# Side-chain replacements in a minibinder against a DUF3077 domain-containing protein

Target, a DUF3077 domain-containing protein: MFEKRSQPPSTFEVAATMAAIESLHGTLSMARALVVTGRAIDLAGLDREAARLCAAVACLPGDSGRALLDPLQTLTREVDLLTGCMPRP

Starting binder: GEEELEEKLKELEEKKAQIILQALRIILKALIEEFEEALSSGGDDEEKHYINIKIKIKIGIILGIIKEILEQLDEEEEEIKKKKQ

The predicted pose of the binder on its target:
Amino acid sequence: MFEKRSQPPSTFEVAATMAAIESLHGTLSMARALVVTGRAIDLAGLDREAARLCAAVACLPGDSGRALLDPLQTLTREVDLLTGCMPRP
Amino acid sequence: GEEELEEKLKELEEKKAQIILQALRIILKALIEEFEEALSSGGDDEEKHYINIKIKIKIGIILGIIKEILEQLDEEEEEIKKKKQ
């Protein structure tokens, strides 16, 4: 009867971490859309968002990686796409 | 001239953007590697605790380096803005 309580994906810390990943992804996706259409972007504050994500992850147990690996890899792919669109070498 | 200063400001903004993106990439890859290692090692309590310590150390080093670089670029940018004004 208590097997339902052993499902950790709904823990507050994991949910907060996933929300932070989604926020960063949305910011990067919007920035990429602007760059692709030739508009200027400002990434100020993204370093603080990244630090906030790292702090949240540092509080999680290592087995949380099952829920977080795909979101983190998706976010990394978006970073690579935006980097490739930037006008710098 | 004023055009020269404006070009330097653009270069600094682009450099800051590239540093932020590169730092984010490094942080994300470090987090992914730590979680992949934890999951592949068949973890028990000692493995779980050990991984959290490694993540904390990597995060601290990366954040420290990024903070110092961005502060230097912010200072350089402010100096150029003063020359324009």

All structures and binding changes described here were predicted by computation, and none was measured.

## 1. R25N

R25N brought no departure in predicted affinity from the baseline, the starting design. The binder's Arg25, on its first helix, had formed a salt bridge with the target's Asp80. Asparagine hydrogen-bonded to the same residue, suggesting that a neutral polar partner sufficed.

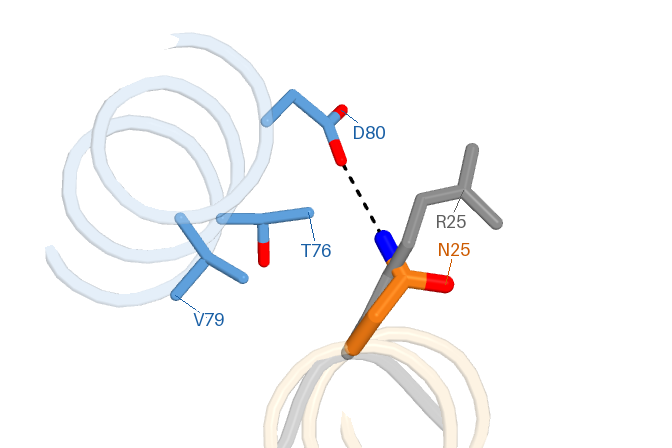
R25N near the target's Thr76, Val79 and Asp80, with the old side chain gray, the new one orange and target residues blue. These views use one predicted model apiece and draw its polar contacts as dashes; the description keeps to bonds found in a majority of the models.

## 2. A38I, L39I, I59V

Together, A38I, L39I and I59V seemed not to matter for predicted binding. Binder position 38 still only grazed the target's Gly62, while Ile39 kept the target's Arg66 and Leu69 but lost Gly65. On the binder's second helix, Val59 met the target's Cys54 as isoleucine had.

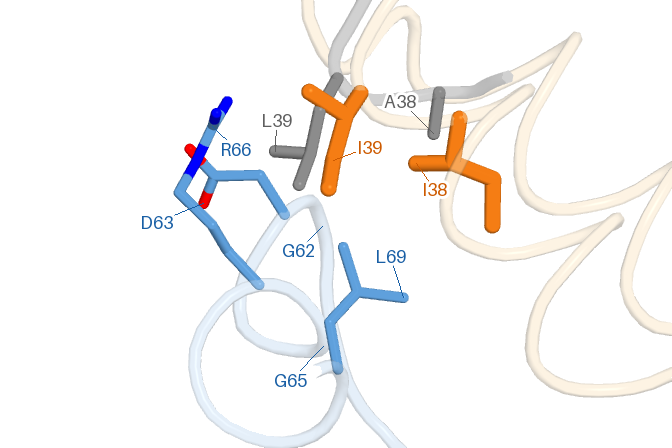
L39I and A38I near the target's Gly62, Gly65, Arg66 and Leu69.

## 3. A17V, R25M, L28Y

The predicted affinity of the A17V, R25M, L28Y candidate came out far behind the baseline, with no reliable docking arrangement. The binder's Leu28 had rested against the target's Leu75 and Thr76, where tyrosine may have been too bulky. Methionine also could not pair with the target's Asp80, so the cause remained uncertain.

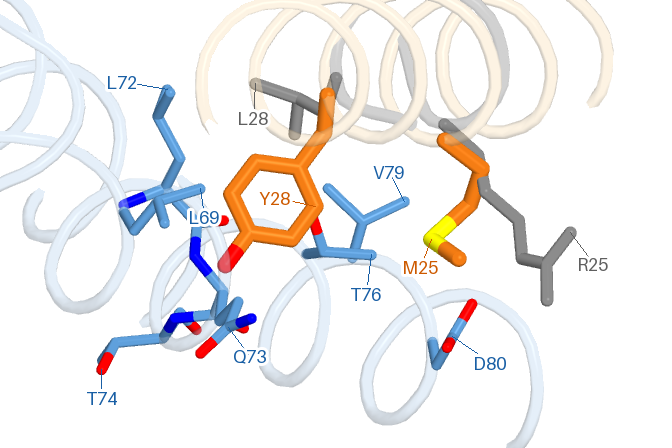
L28Y and R25M, laid onto the earlier pose, near the target's Leu72, Thr76 and Asp80.

## 4. L70Q

Against the baseline, L70Q tied on predicted affinity. The binder's Leu70, on the second helix, had leaned on the target's Asp47, whereas glutamine made no lasting contact. A hydrocarbon side chain beside a charged residue had probably contributed little.

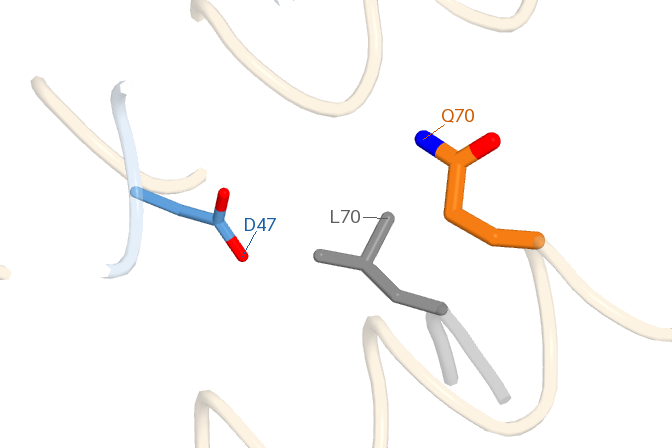
L70Q beside the target's Asp47.

## 5. Q18L, L21H, K48E

Q18L, L21H and K48E brought a steep predicted decline from the baseline, and the binder's placement became uncertain. Its Leu21 had nestled against the target's Leu43 and Leu82, a nonpolar setting likely to disfavor histidine. The charge reversal at binder position 48, beside the target's Pro61 and Gly62, could also have contributed.

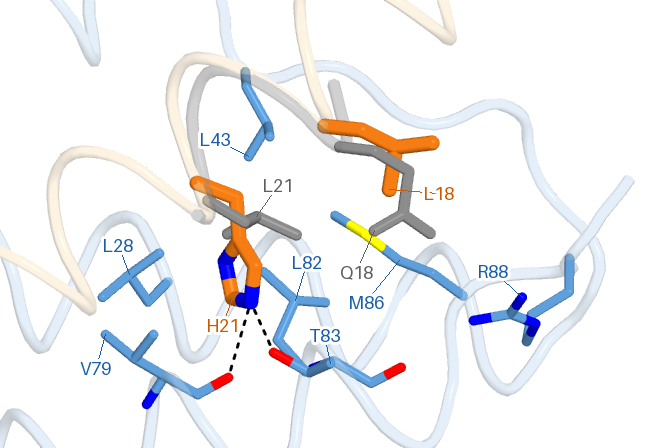
L21H and Q18L near the target's Leu43, Leu82, Thr83 and Met86.

## 6. L28N, L31Y, K48R

The combination of L28N, L31Y and K48R seemed to hurt predicted binding badly, leaving no dependable model of the complex. The binder's Leu28 had covered the target's Leu75, and its Leu31 had met Val57 and Leu72. Both new side chains brought polar groups to this hydrophobic surface, a plausible but unisolated cause.

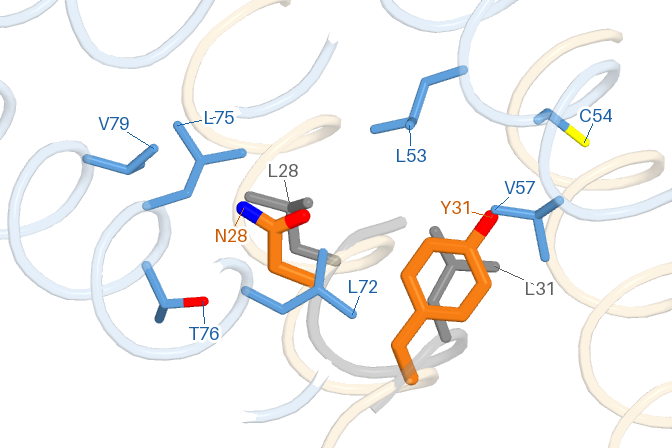
L31Y and L28N near the target's Val57, Leu72, Leu75 and Thr76.

## 7. I20N, L31I, L39V

With I20N, L31I and L39V, predicted affinity came out even with the baseline. Binder position 20 traded the target's Leu43 for Leu46, position 31 traded Leu72 for Leu53, and the shorter Val39 lost Leu69. These sites apparently tolerated some reshaping, and even an amide at position 20.

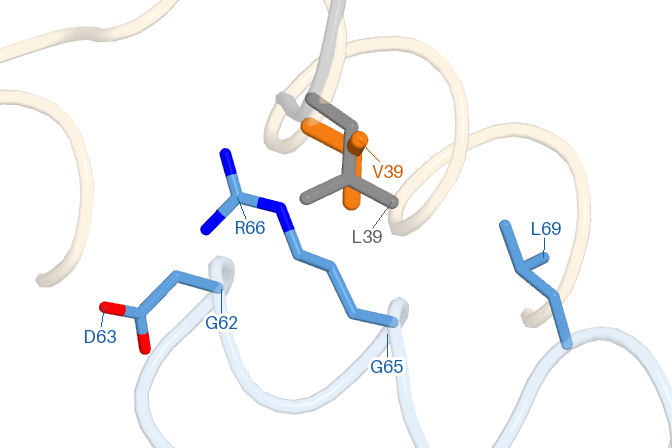
L39V near the target's Gly65, Arg66 and Leu69.

## 8. E14G, L21V, L28K

The E14G, L21V, L28K candidate lost heavily to the baseline on predicted affinity and could not be placed with confidence. Glycine removed the side chain that had touched the target's Pro87, valine shortened the reach toward its Leu43 and Leu82, and lysine put a charge by its Leu75. Any of these might have been costly.

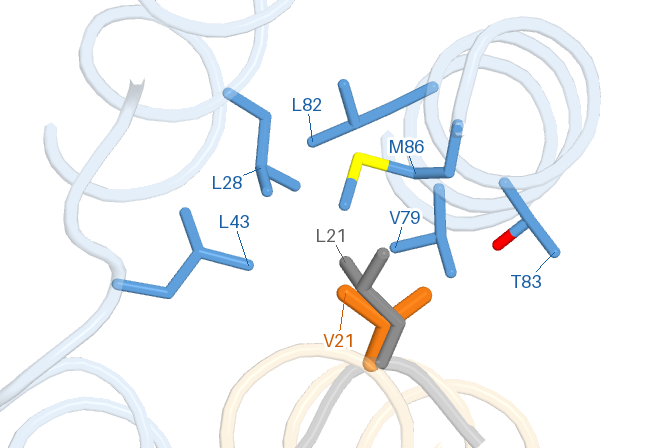
L21V, laid onto the earlier pose, near the target's Leu43, Val79 and Leu82.

## 9. A17G, L21F, F35P

A17G, L21F and F35P produced a large predicted decline, with no trustworthy binding position. The binder's Phe35 had spread across the target's Val57, Gly65, Leu68, Leu69 and Leu72. Proline removed that ring and, like glycine, tends to destabilize helices. Phenylalanine at binder position 21 may also have crowded the target's Leu43 and Leu82.

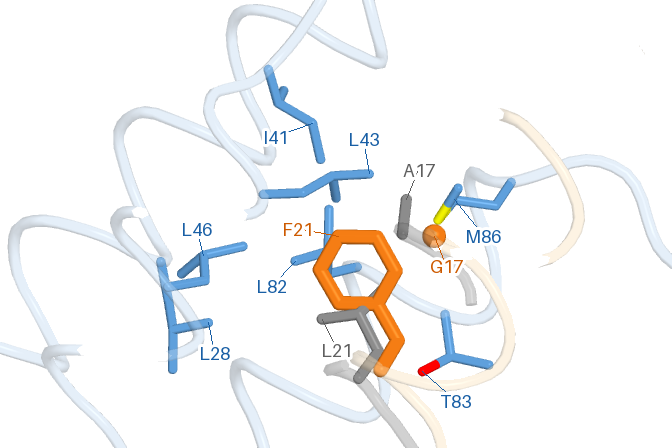
L21F and A17G near the target's Ile41, Leu43, Leu82 and Met86.

## 10. I27F, I32N, N52W

I27F, I32N and N52W appeared very damaging to predicted binding, and no clear docking emerged. The binder's Ile32 had lain against the target's Leu69, Leu72 and Gln73, a largely nonpolar patch likely ill suited to asparagine. Tryptophan displaced an amide that had hydrogen-bonded to the target's Leu60 backbone, and phenylalanine added bulk by its Cys54. The effects could not be separated.

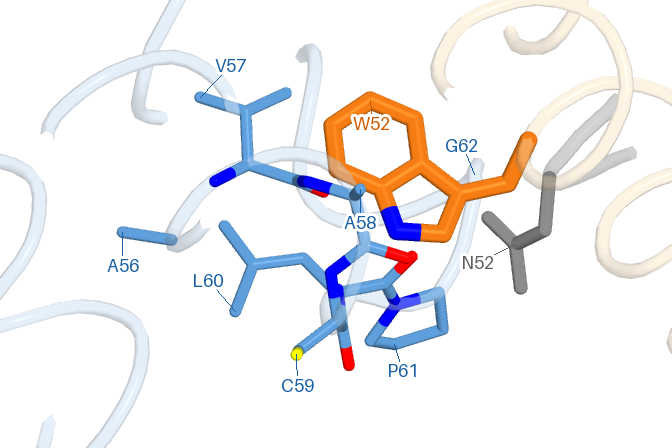
N52W, laid onto the earlier pose, near the target's Ala58, Leu60 and Pro61.

## 11. F35Y

The predicted affinity of F35Y came out level with the baseline. The binder's tyrosine kept the contacts of phenylalanine and also reached the target's Gly62 and Ser64. The hydroxyl evidently found room, but a wider footprint brought no gain.

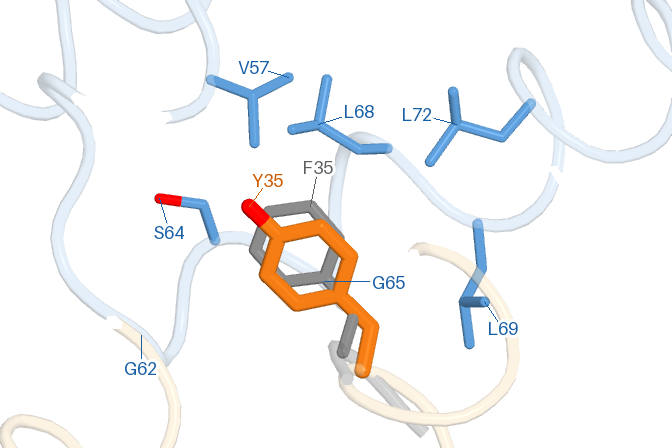
F35Y among the target's Val57, Gly62, Ser64, Leu69 and Leu72.

## 12. A17V, F35I, E37D

The A17V, F35I, E37D candidate won on predicted affinity and became the baseline. The binder's Ala17 had met only the target's Leu43, whereas valine also reached Ile41 and Met86. Ile35 kept the target's Val57, Gly65 and Leu69 but gave up Leu68 and Leu72, and binder position 37 still had no lasting contact.

Fuller hydrophobic packing by Val17 was a plausible explanation, although it was not isolated and had not rescued candidate 3.

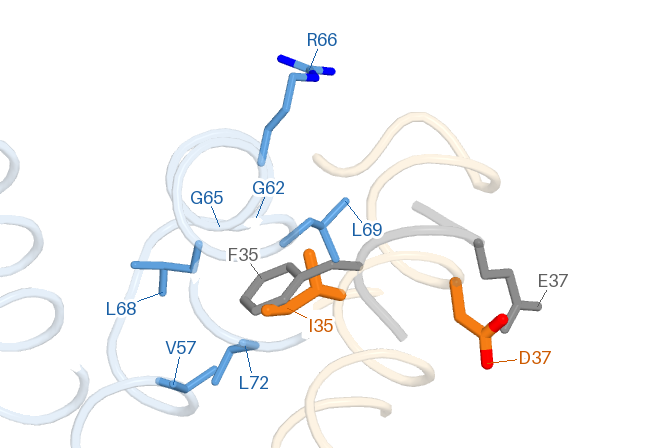
F35I and E37D, with the target's Val57, Gly65, Leu69 and Leu72.

## 13. I27M, L39I, K48S

I27M, L39I and K48S made no predicted difference relative to the new baseline. The binder's Met27 kept the target's Ala50 and Cys54 and extended to Asp47, while Ile39 kept Arg66 but lost Asp63. The binder's Lys48 had only skimmed the target's loop around Gly62, perhaps explaining why serine was tolerated.

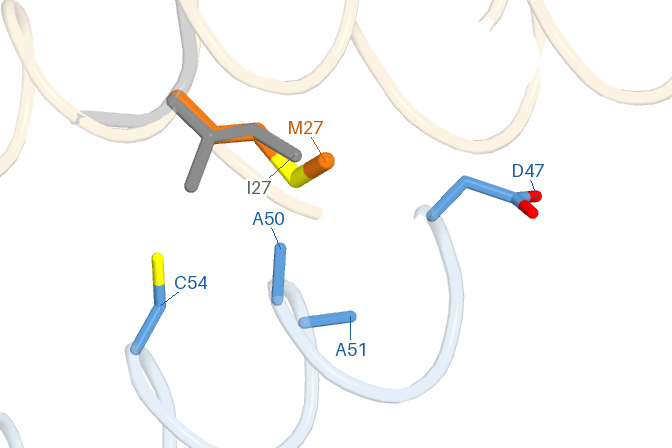
I27M near the target's Asp47, Ala50, Ala51 and Cys54.

## 14. I20T, L39I, K56L

I20T, L39I and K56L seemed to leave predicted binding unchanged. The binder's Thr20 still met the target's Leu43, Leu56 met Ala58 as lysine had, and Ile39 again retained Arg66. The chemistry changed, but the partners largely did not.

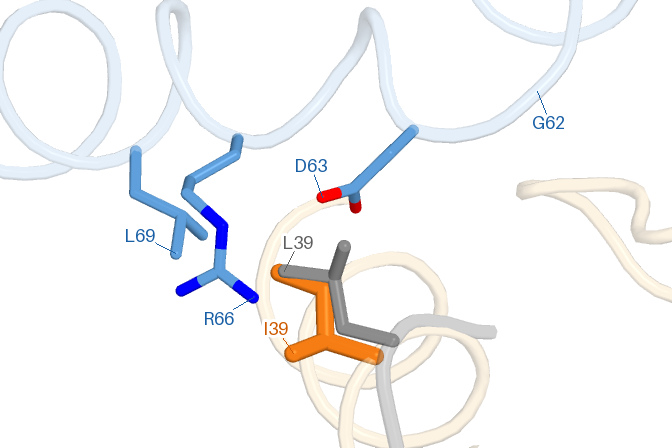
L39I near the target's Asp63, Arg66 and Leu69.

## 15. I27M, L31A, L39I

With I27M, L31A and L39I, predicted affinity came out ahead, and all three replacements entered the baseline. The binder's Met27 added the target's Asp47 and Ala51 to Ala50 and Cys54, and Ile39 stayed on Arg66. Ala31 kept the target's Val57 but gave up Leu53, Cys54 and Leu72. Elsewhere, the binder's Glu34 reached the target's Ala58, and its Asp45 hydrogen-bonded to the Gly62 backbone.

Candidate 13 had shared I27M and L39I, hinting that the smaller Ala31 let the helix settle better. That candidate had also carried K48S, however, so the comparison was imperfect.

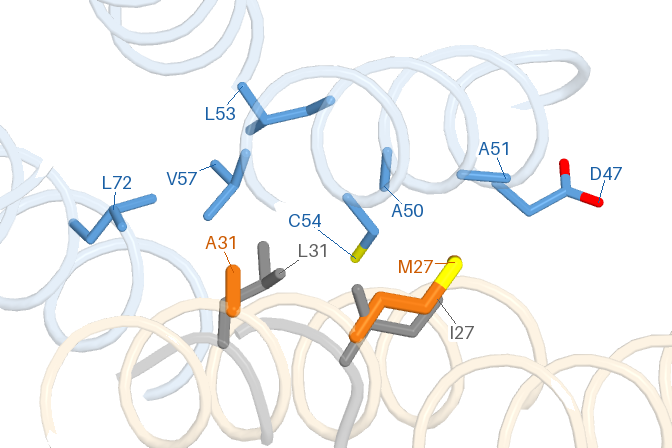
I27M and L31A near the target's Asp47, Ala51, Cys54, Val57 and Leu72.

## 16. L21A, L28K, K48Y

Against the baseline, the L21A, L28K, K48Y candidate lost by a wide margin on predicted affinity, with no credible docking. Alanine probably left a gap at the target's Leu43, Leu82 and Thr83, and lysine again placed a charge by its Leu75. The binder's Lys48 had made only glancing contacts, making the lost leucines likelier causes.

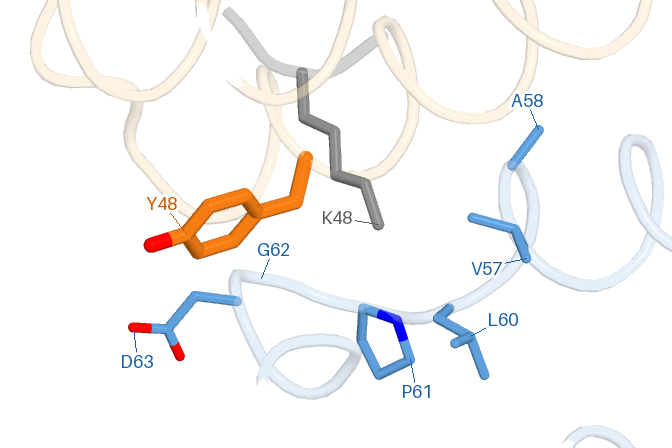
K48Y, laid onto the earlier pose, near the target's Leu60, Pro61 and Gly62.

## 17. A38I

A38I improved predicted affinity over the baseline and was kept. The binder's isoleucine only brushed the target's Gly62 and Asp63, as alanine had. Its Met27 lost the target's Cys54, and its Asp45 lost the hydrogen bond to Gly62. The contacts did not explain the gain, which had not appeared when A38I accompanied other replacements in candidate 2.

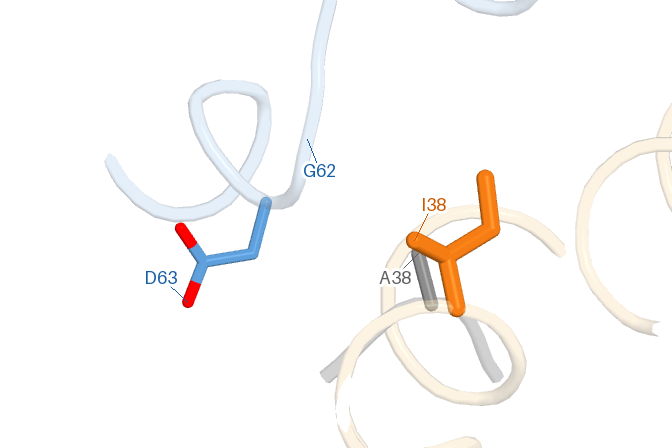
A38I beside the target's Gly62 and Asp63.

## The final design

Candidate 17 was the best overall, carrying A17V, I27M, L31A, F35I, E37D, A38I and L39I. Its modelled interface was confident, and it was predicted to bind far better than the start.

Final binder: GEEELEEKLKELEEKKVQIILQALRIMLKAAIEEIEDIISSGGDDEEKHYINIKIKIKIGIILGIIKEILEQLDEEEEEIKKKKQ

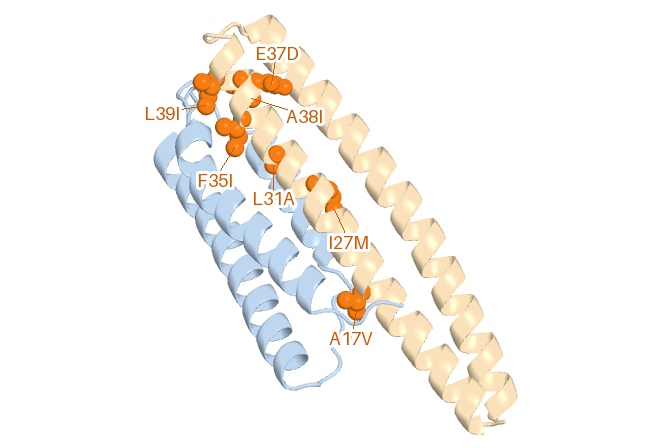
The final complex, with the target pale blue, the binder pale orange and side chains that differ from the start as orange spheres.

## What this target wants from a binder

The predictions favored a row of aliphatic side chains along the binder's first helix. Val17 and Leu21 covered the target's Ile41, Leu43, Leu82 and Met86, and Leu24 met its Leu28, Leu46 and Val79. Further along, the binder's Leu28, Ile32 and Ile35 covered the target's Leu75, Leu72, Leu69 and Val57. On the second helix, the binder's Ile59 and Leu63 added packing around the target's Ala51.

The best-ranked combination also had flexible methionine at binder position 27, small alanine at 31 and isoleucine at 38. Arginine or asparagine at position 25 could partner the target's Asp80, while positions 20, 39 and 70 tolerated the alternatives tried.

The predictions argued most consistently against replacing the binder's Leu21 or Leu28. Every candidate that altered either fared far worse, though always with other replacements present. Polarity at position 32 and helix-weakening proline or glycine were also suspect, on similarly mixed evidence.